The target is the bacterial XisI protein: MDKLNQYQTIIQDLLLEHAKTKPAYGDIEVDVSFDAERHHYQIWHTGWLQKRWVHHCPMHFTIRNNKIWLLANSTEYDLAQELVEQGVPKQDIVLGFHPSYMRELSDYAVG

The starting binder is a nanobody, numbered sequentially along its chain, as is the target: QVQLQESGGGLVQAGGSLRLSCAASGNEYLTKILGWYRQAPGKEREFVAAINYKGKTKYADSVKGRFTISRDNAKNTVYLQMNSLKPEDTAVYYCASANGRYWGQGTQVTVSS

Structure prediction before any mutation:
Amino acid sequence: MDKLNQYQTIIQDLLLEHAKTKPAYGDIEVDVSFDAERHHYQIWHTGWLQKRWVHHCPMHFTIRNNKIWLLANSTEYDLAQELVEQGVPKQDIVLGFHPSYMRELSDYAVG
Amino acid sequence: QVQLQESGGGLVQAGGSLRLSCAASGNEYLTKILGWYRQAPGKEREFVAAINYKGKTKYADSVKGRFTISRDNAKNTVYLQMNSLKPEDTAVYYCASANGRYWGQGTQVTVSS
């Protein structure tokens, strides 16, 4: 089985499901951005909250060396555990938003 | 959401000891790893120590052998035992979640010579 294709599908499905939920306030669009060639998979929030322009990426995955790197998670969701529930082994997940010294304390891979 | 509240700071003479506490509440996933950071005036915030829910620890080199981080999971509280304190340890000490999003208000530690 091709891990790259499997992980890409898991990530895309996960992000599409999360993208169904909009922020409670403001005129905010929720969009996915998938670059399957360079393996960057993102959710973006853009729009106006009163007088403030919102431009922010709450969820960002990439795939490096057959591992899933979680590069951004500013949400309350345990996205790494959601990957585990879809069959990704913990050793194939890296919490990329942690500095390397913190990754040694996680349940996931260092790199 | 996570709430973090530090306590235990104060004034202490060089060579002395102090014990900081960090009470955590809220989302369990976000408190699996908690850390202590410190910031002296005019300096960048620096890592001090961290502990996960299983008791595994990491320390900055500057505090190894002098500071001990520990955790009581029943109270969801993390402690920093600071021994052999030096004036260079003077700082505001912050408890924080590993993802960097949740921080306490800080507790002042002042080490006089």
């Amino acid at each position: 089985m091709d891990k790259l294709n499997q992980y890409q599908t898991i990530i895309q499905d996960l992000l599409l499901e999360h993208a169904k939920t909009k922020p409670a306030y403001g005129d905010i669009e929720v969009d996915v951005s998938f670059d399957a060639e360079r393996h960057h998979y993102q959710i973006w929030h853009t729009g106006w909250l009163q007088k403030r322009w919102v431009h922010h990426c709450p969820m960002h995955f990439t795939i490096r060396n057959n591992k899933i790197w979680l590069l951004a998670n500013s949400t309350e969701y345990d996205l790494a555990q959601e990957l585990v529930e879809q069959g990704v082994p913990k050793q194939d997940i890296v919490l990329g938003f942690h500095p390397s010294y913190m990754r040694e304390l996680s349940d996931y891979a260092v790199g | 959401q996570v709430q973090l509240q530090e306590s235990g700071g104060g004034l202490v003479q060089a060579g002395g000891s102090l014990r900081l506490s960090c009470a955590a509440s809220g989302n369990e996933y976000l408190t699996k790893i908690l850390g202590w950071y410190r910031q002296a005036p005019g300096k960048e915030r620096e890592f001090v120590a961290a502990i996960n829910y299983k008791g595994k620890t990491k320390y900055a080199d500057s505090v190894k052998g002098r500071f001990t981080i520990s955790r009581d999971n029943a109270k969801n509280t993390v402690y920093l035992q600071m021994n052999s304190l030096k004036p260079e340890d003077t700082a505001v000490y912050y408890c924080a979640s590993a993802n960097g999003r949740y921080w306490g208000q800080g507790t002042q530690v002042t080490v006089s010579s």

All structures and outcomes here come from computer predictions, and none has been confirmed by experiment.

What happens when the binder takes Leu30 to Ile and Ile33 to Val in CDR1, plus Lys58 to Tyr in CDR2? On the target, Leu30 grazes Glu76, Ile33 rests against Leu105 and Ser106, and Lys58 lies on Leu105 while forming a salt bridge with Glu104. The mutant comes out behind in the prediction, so the starting design remains the parent, the best design so far. Ile30 still grazes Glu76, the shorter Val33 loses Ser106, and Tyr58 trades its predecessor's contacts for packing on target Tyr101. Either loss could matter.

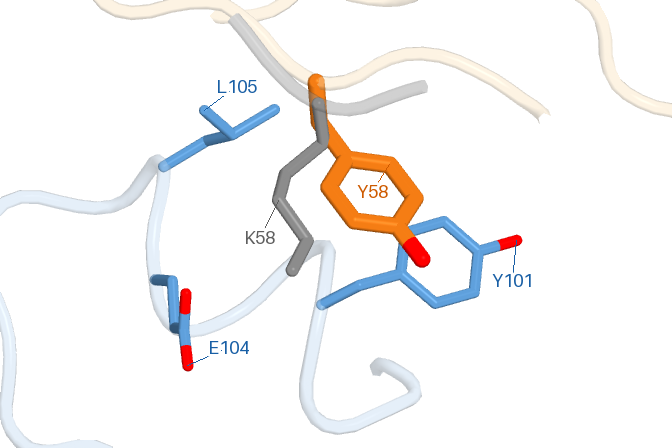
Lys58 to Tyr near target Tyr101, Glu104 and Leu105, with the old side chain gray, the new one orange and target residues blue. These views use one predicted model apiece and draw its polar contacts as dashes; a bond that most other predictions lack is treated as absent in the text.

How does CDR1 respond to Asn27 to Arg and Tyr29 to Phe? Asn27 hydrogen-bonds to the side chain and backbone of target Glu76, and Tyr29 lies against target Tyr77 and Asp78. Computed binding goes down sharply, and the parent stays. The mutant has no reliable placement on the target, so its contacts cannot be read. Arginine may be too long to reproduce the asparagine's bonds, or the tyrosine hydroxyl may matter.

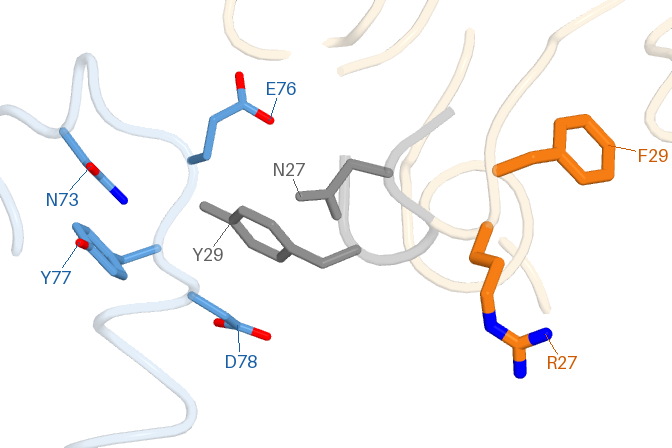
Asn27 to Arg and Tyr29 to Phe, overlaid on the parent's pose, with target Asn73, Glu76, Tyr77 and Asp78.

What about Leu30 to Ile, Tyr53 to Lys in CDR2 and Ala98 to Leu in CDR3? Leu30 brushes target Glu76, Tyr53 packs against and hydrogen-bonds to target Asp107, and the backbone of Ala98 bonds to target His98. The set is computed to be unfavorable and is dropped. Ile30 sits closer against Glu76, but Leu98 hardly reaches His98 and Lys53 finds no lasting partner. Binder Lys32 also leaves Asp107 for target Asp78. A positive charge alone seems a poor substitute for the ring at 53.

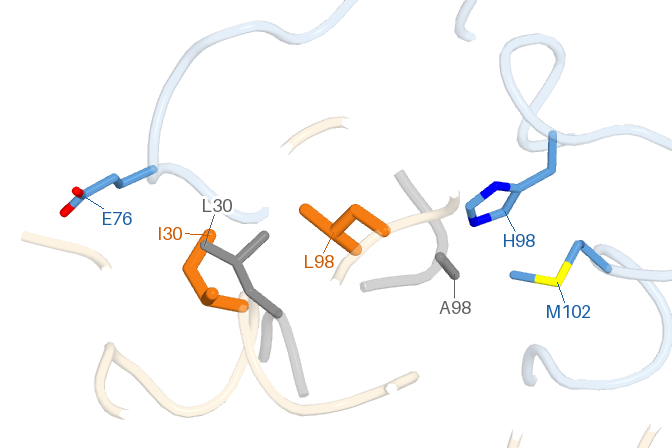
Leu30 to Ile and Ala98 to Leu, with target Glu76, His98 and Met102.

What follows from Lys32 to Pro in CDR1, with Lys54 to Trp and Thr57 to Ile in CDR2? Lys32 forms a salt bridge with target Asp107, while Lys54 and Thr57 only skim target Asp107 and Leu105, respectively. This mutant falls far behind in the prediction and is discarded. No dependable pose emerges. Proline removes a charge and restricts the backbone, which could distort CDR1, though the bulky tryptophan or the isoleucine may also contribute.

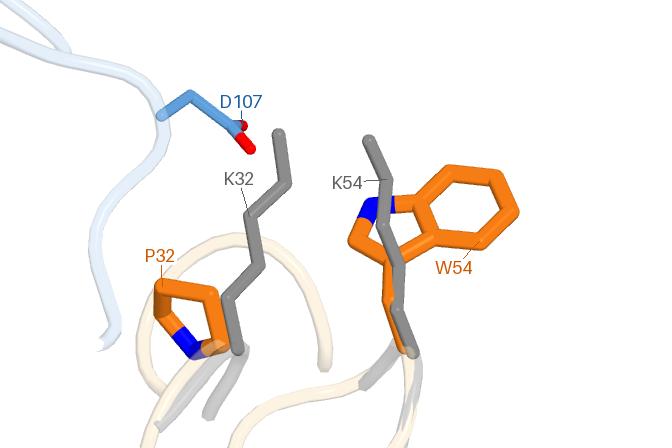
Lys32 to Pro and Lys54 to Trp, overlaid on the parent's pose, with target Asp107.

What does Tyr102 to Lys do at the end of CDR3? The tyrosine hydrogen-bonds to target Glu76. Computed binding is about the same, and the parent is kept. Lys102 makes no consistent contact despite having the opposite charge to Glu76, and binder Phe47 loses its packing on target Met102. The tyrosine's bond appears dispensable, perhaps because binder Gln1 and Asn27 also hold Glu76.

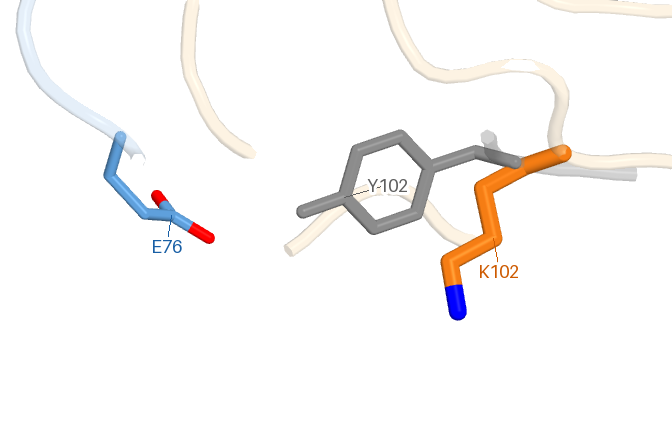
Tyr102 to Lys beside target Glu76.

How do Leu30 to Gly, Lys32 to Arg and the CDR3 mutation Asn99 to Asp fare together? On the target, Leu30 lightly touches Glu76, Lys32 pairs with Asp107 and Asn99 rests on Phe97. The prediction is essentially level, so none is adopted. Gly30 makes no contact, Arg32 pairs with target Asp78 instead, and Asp99 stays on Phe97. Binder Arg101 gains a bond to the backbone of target Asn73, while Asn27 loses its bond to the Glu76 side chain. Gains and losses may cancel.

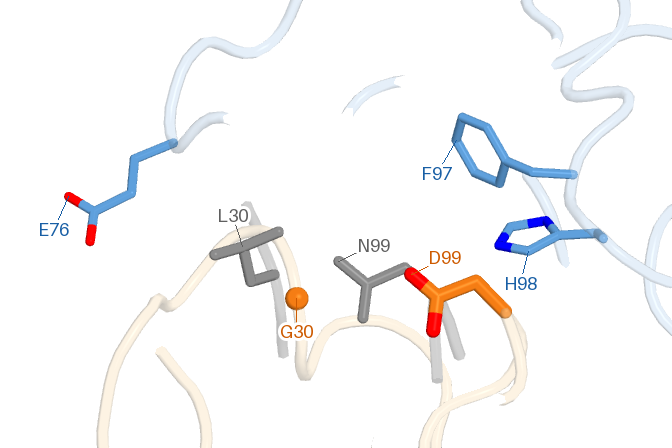
Leu30 to Gly and Asn99 to Asp, with target Glu76, Phe97 and His98.

What does Asn99 to Asp do by itself? The parent's asparagine packs against target Phe97. The mutation is expected to enhance affinity, and this mutant becomes the parent. Aspartate, almost identical in shape, keeps that packing, and nearby binder Arg101 gains a hydrogen bond to the backbone of target Thr75. The new negative charge may help orient the arginine, an indirect way of improving an interface.

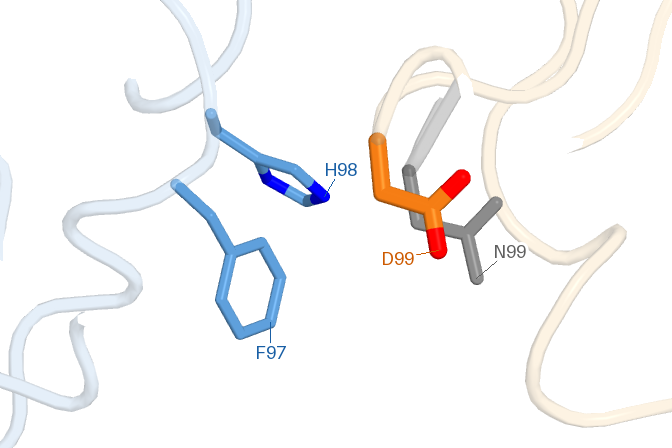
Asn99 to Asp, with target Phe97 and His98.

And Lys32 to Arg by itself? In the new parent, Lys32 still forms its salt bridge with target Asp107. Computed binding hardly moves, and lysine is retained. Arg32 bridges to target Asp78 instead, apparently an even exchange of acidic partners. Since this swap is neutral, Leu30 to Gly may be what masked the benefit of Asp99 in the earlier combination.

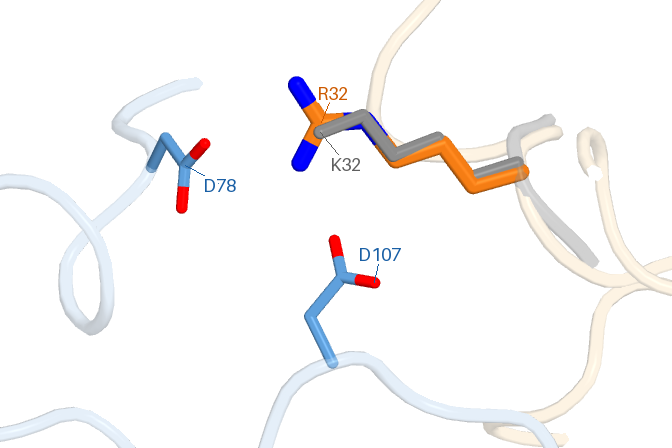
Lys32 to Arg, with target Asp78 and Asp107.

What comes of pairing Lys58 to Tyr with Ala98 to Ser? Lys58 contacts target Leu105 and forms a salt bridge with Glu104, while Ala98 now nestles against target His98 and Met102. The mutant comes out ahead in the prediction, and both mutations carry forward. Tyr58 gives up the salt bridge but covers Tyr101 and Leu105 on the target's helix, a surface that plausibly suits an aromatic ring. Ser98 keeps the alanine's packing and hydrogen-bonds to His98, although binder Tyr37 slips off Met102. Either mutation could account for the gain.

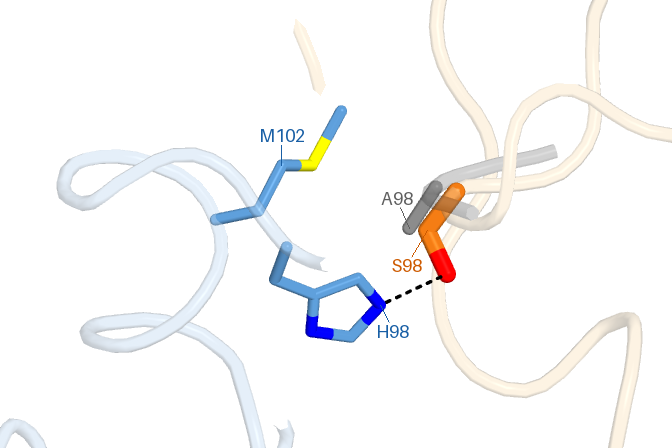
Ala98 to Ser, with target His98 and Met102.

What if Tyr58 to Lys and Asp99 to Asn restore the starting residues while Ser98 remains? Tyr58 covers target Tyr101 and Leu105, and Asp99 lies on target Phe97. Computed binding goes down, so the parent stands. Lys58 recovers the salt bridge to target Glu104, but Asn99 makes only glancing contacts and binder Arg101 loses its bonds to the backbone of target Asn73 and Thr75. This fits the idea that Asp99 supports Arg101, without isolating the role of position 58.

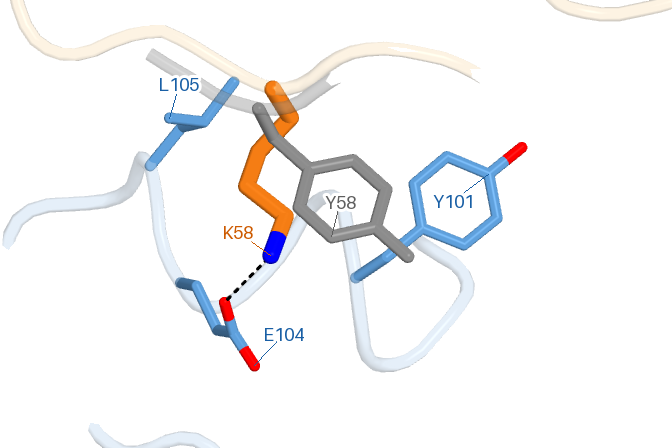
Tyr58 to Lys, with target Tyr101, Glu104 and Leu105.

What is the effect of Lys32 to Tyr, Ala50 to Phe and Tyr58 to Phe? On the target, Lys32 pairs with Asp107, Ala50 in CDR2 touches Met102, and Tyr58 covers Tyr101 and Leu105. The combination is expected to reduce affinity and is not kept. Each new ring contacts the same partners, with Tyr32 hydrogen-bonding to Asp107. However, binder Tyr53 loses its bond to Asp107, and Asn27 loses its bonds to target Glu76. Added bulk at 32 or 50 may shift the binder enough to break them.

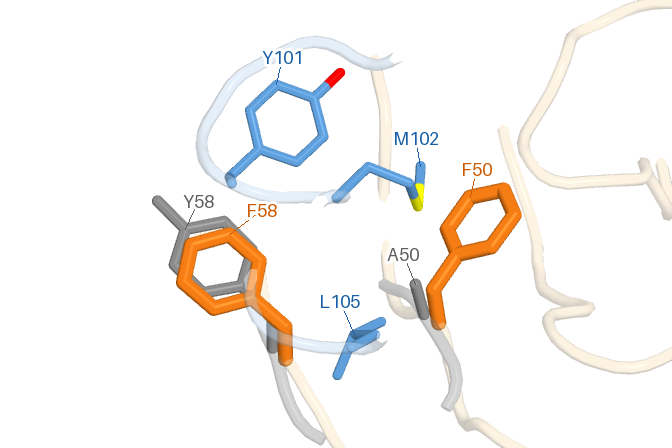
Ala50 to Phe and Tyr58 to Phe, with target Tyr101, Met102 and Leu105.

Where do Tyr53 to Arg, Tyr58 to Lys and Ser98 to Tyr lead? Tyr53 holds target Asp107, Tyr58 lies over target Tyr101 and Leu105, and Ser98 fits against target His98 and Met102. They are computed to be strongly unfavorable, leaving the parent in place. Lys58 pairs with target Glu104 and Tyr98 reaches as far as target Leu95, but Arg53 has no stable contact and Lys32 abandons Asp107 for target Asp78. A large ring at 98 may push the binder out of position, compounding the loss of Tyr53.

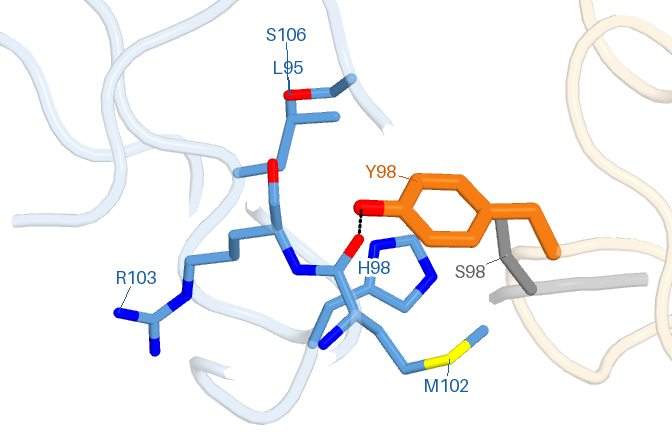
Ser98 to Tyr, with target Leu95, His98, Met102, Arg103 and Ser106.

How does Lys32 to Arg behave alongside Gly100 to Glu in CDR3? Lys32 pairs with target Asp107, while Gly100 has no regular contact. Computed binding is little changed, and the parent continues. Neither Arg32 nor Glu100 settles on a target residue. The salt bridge from position 32 may therefore be worth little, unless the glutamate compensates in a way the contacts do not show.

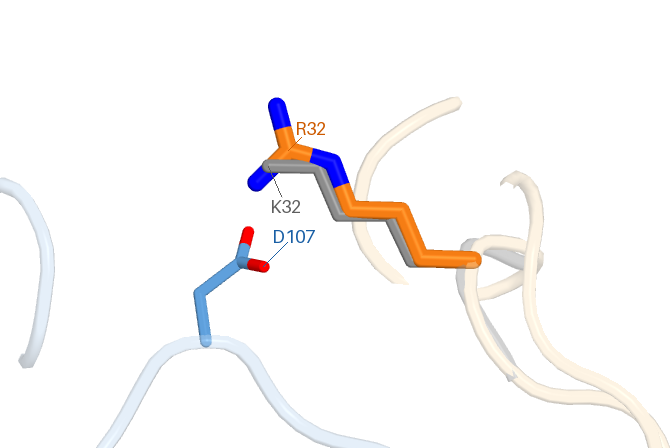
Lys32 to Arg near target Asp107.

What do Tyr53 to Gln and Tyr58 to Asp do in CDR2? The first ring packs against and bonds to target Asp107, and the second covers target Tyr101 and Leu105. Computed binding goes down steeply, so both tyrosines stay. Gln53 loses touch with the target, Asp58 only skims the helix, and the salt bridge from Lys32 disappears. Smaller polar side chains probably cannot replace the rings' broad surfaces, and an acid at 58 may be unwelcome near target Glu104.

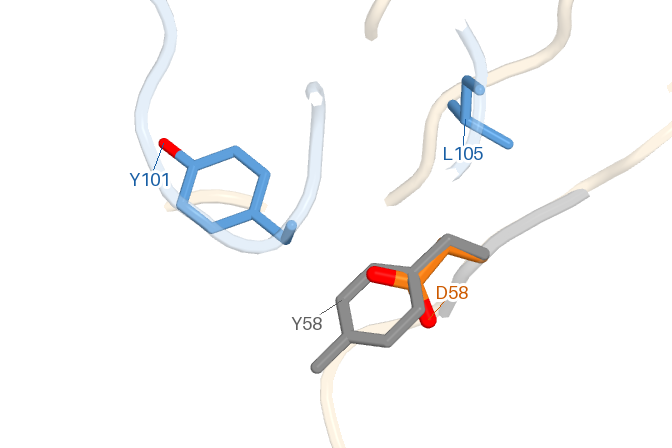
Tyr58 to Asp, with target Tyr101 and Leu105.

What about Tyr29 to Leu together with Tyr102 to His? Tyr29 now lies along target Glu76, Tyr77 and Asp78 and hydrogen-bonds to the Tyr77 backbone, while Tyr102 bonds to Glu76. The mutant lands far behind in the prediction and is set aside. Its position on the target is too uncertain to assign contacts. Because position 102 tolerated lysine, the likelier cause is Leu29, which lacks both the ring and the hydroxyl.

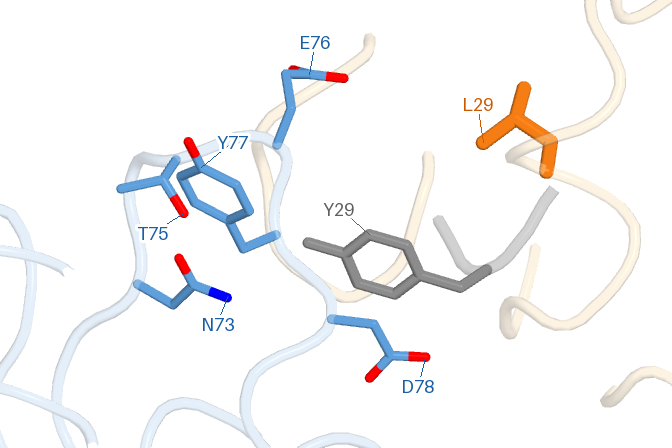
Tyr29 to Leu, overlaid on the parent's pose, with target Asn73, Thr75, Glu76, Tyr77 and Asp78.

How does Tyr29 to Glu fare alone? The tyrosine spans the target loop from Glu76 to Asp78 and bonds to its backbone. This mutation is expected to reduce affinity greatly, and Tyr29 is retained. Glu29 brings a negative charge close to target Asp78, and binder Asn27 loses its hold on Glu76. A new salt bridge from binder Lys56 to target Glu104 does not make up the difference. Repulsion probably adds to the cost of removing the ring.

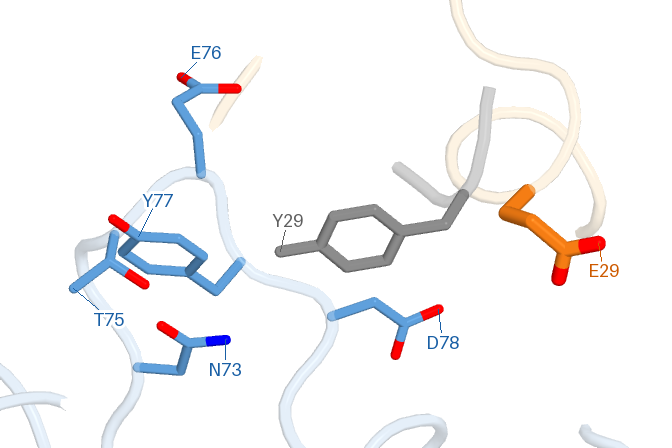
Tyr29 to Glu, with target Asn73, Thr75, Glu76, Tyr77 and Asp78.

What results from Thr31 to Leu in CDR1, Ser98 to Ala and Gly100 to Glu? Thr31 and Gly100 have no persistent target contacts, while Ser98 bonds to target His98 and packs against it and Met102. Computed binding goes up, and this mutant is the new parent. Leu31 and Glu100 make no steady contact either, and Ala98 keeps only Met102. Binder Lys56 gains a salt bridge with target Glu104, while Asp99 leaves target Phe97 and Arg101 loses its bond to target Asn73. These contacts do not explain the gain, which may involve loop shape.

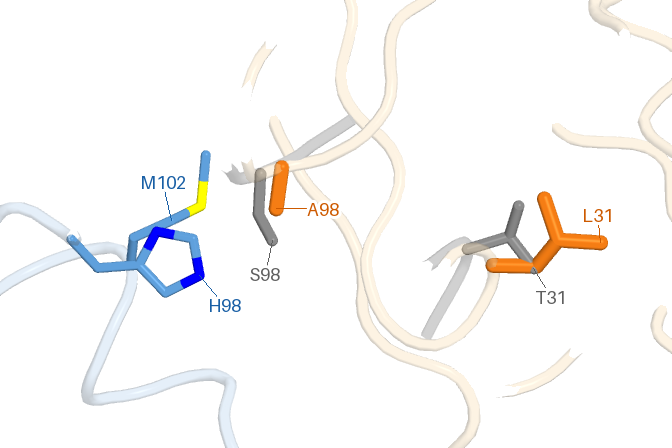
Thr31 to Leu and Ser98 to Ala, with target His98 and Met102.

What does Ile33 to Pro do? The isoleucine, in CDR1, presses against target Leu105 and Ser106. The change is computed to be highly unfavorable, and the parent is unchanged. The mutant cannot be placed on the target with confidence. Proline has less reach and no backbone amide hydrogen, so it may both weaken the packing and disturb the binder's local fold.

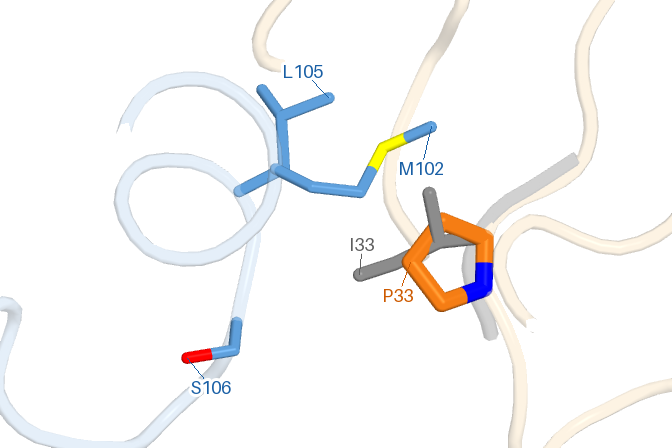
Ile33 to Pro, overlaid on the parent's pose, with target Met102, Leu105 and Ser106.

What happens with Arg101 to Thr in CDR3? The arginine lies on target Ser74 and hydrogen-bonds to the backbone of Ser74 and Thr75. The mutant comes out behind in the prediction, so arginine stays. Thr101 makes no lasting contact, although binder Asp99 regains target Phe97. Threonine is probably too short to reach the backbone groups that arginine bonds to.

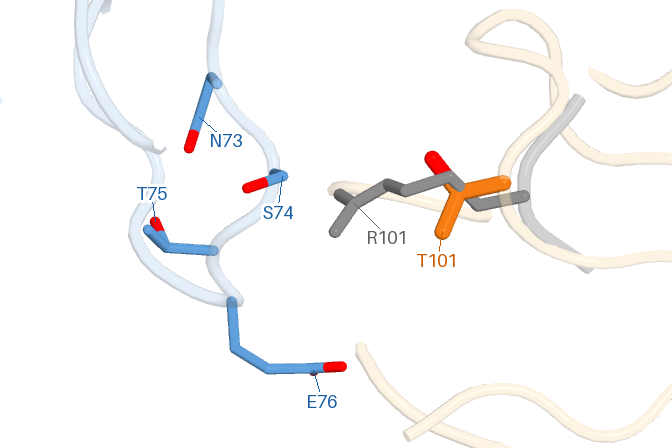
Arg101 to Thr, with target Asn73, Ser74, Thr75 and Glu76.

The best design overall carries Thr31 to Leu, Lys58 to Tyr, Asn99 to Asp and Gly100 to Glu, with position 98 back at alanine. It comes out far ahead of the start in the prediction, with a confidently modelled interface.

Its sequence is: QVQLQESGGGLVQAGGSLRLSCAASGNEYLLKILGWYRQAPGKEREFVAAINYKGKTYYADSVKGRFTISRDNAKNTVYLQMNSLKPEDTAVYYCASADERYWGQGTQVTVSS

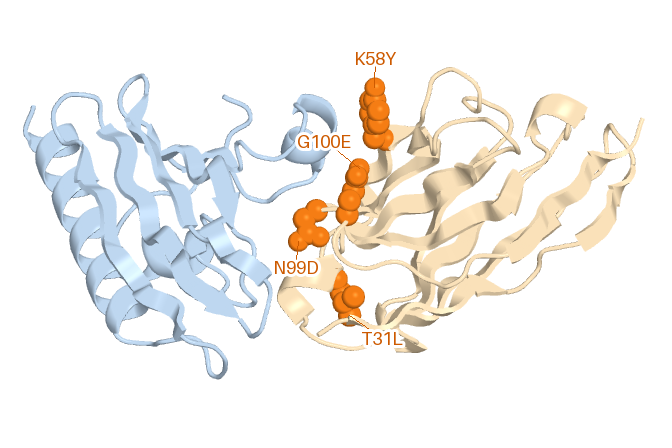
The whole final complex, with the target pale blue, the binder pale orange and side chains that differ from the start as orange spheres.

The predictions favor a binder that grips two neighboring parts of XisI. On the target loop from Ser74 to Asp78, they favor tyrosine at binder position 29 for packing and backbone bonding, asparagine at 27 for bonds to Glu76, and a long hydrogen-bond donor, arginine, at 101. Aspartate at binder position 99, the only gain shown by a lone mutation, probably supports that arginine.

On the target stretch from Tyr101 to Asp107, they favor hydrophobic packing from binder Ile33 and Phe47, small side chains at 50 and 98 against Met102, and tyrosines at 53 and 58 against Asp107 and Tyr101. Binder Asn52 and Lys56 add hydrogen bonds to the target backbone. The preferences at 27, 50, 53, 58 and 98 rest on combined mutations, and those at 47, 52 and 56 on contacts alone. Binder position 32 accepts lysine or arginine, and 102 tolerates lysine.

The predictions argue against an acid at binder position 29, proline at 33 and a short side chain at 101 and, less directly, against bulk at 98 or loss of the ring at 53. Although the site is acidic, adding positive residues brings no computed gain in these mutants, so side-chain shape and well-placed hydrogen bonds appear to be the better guide.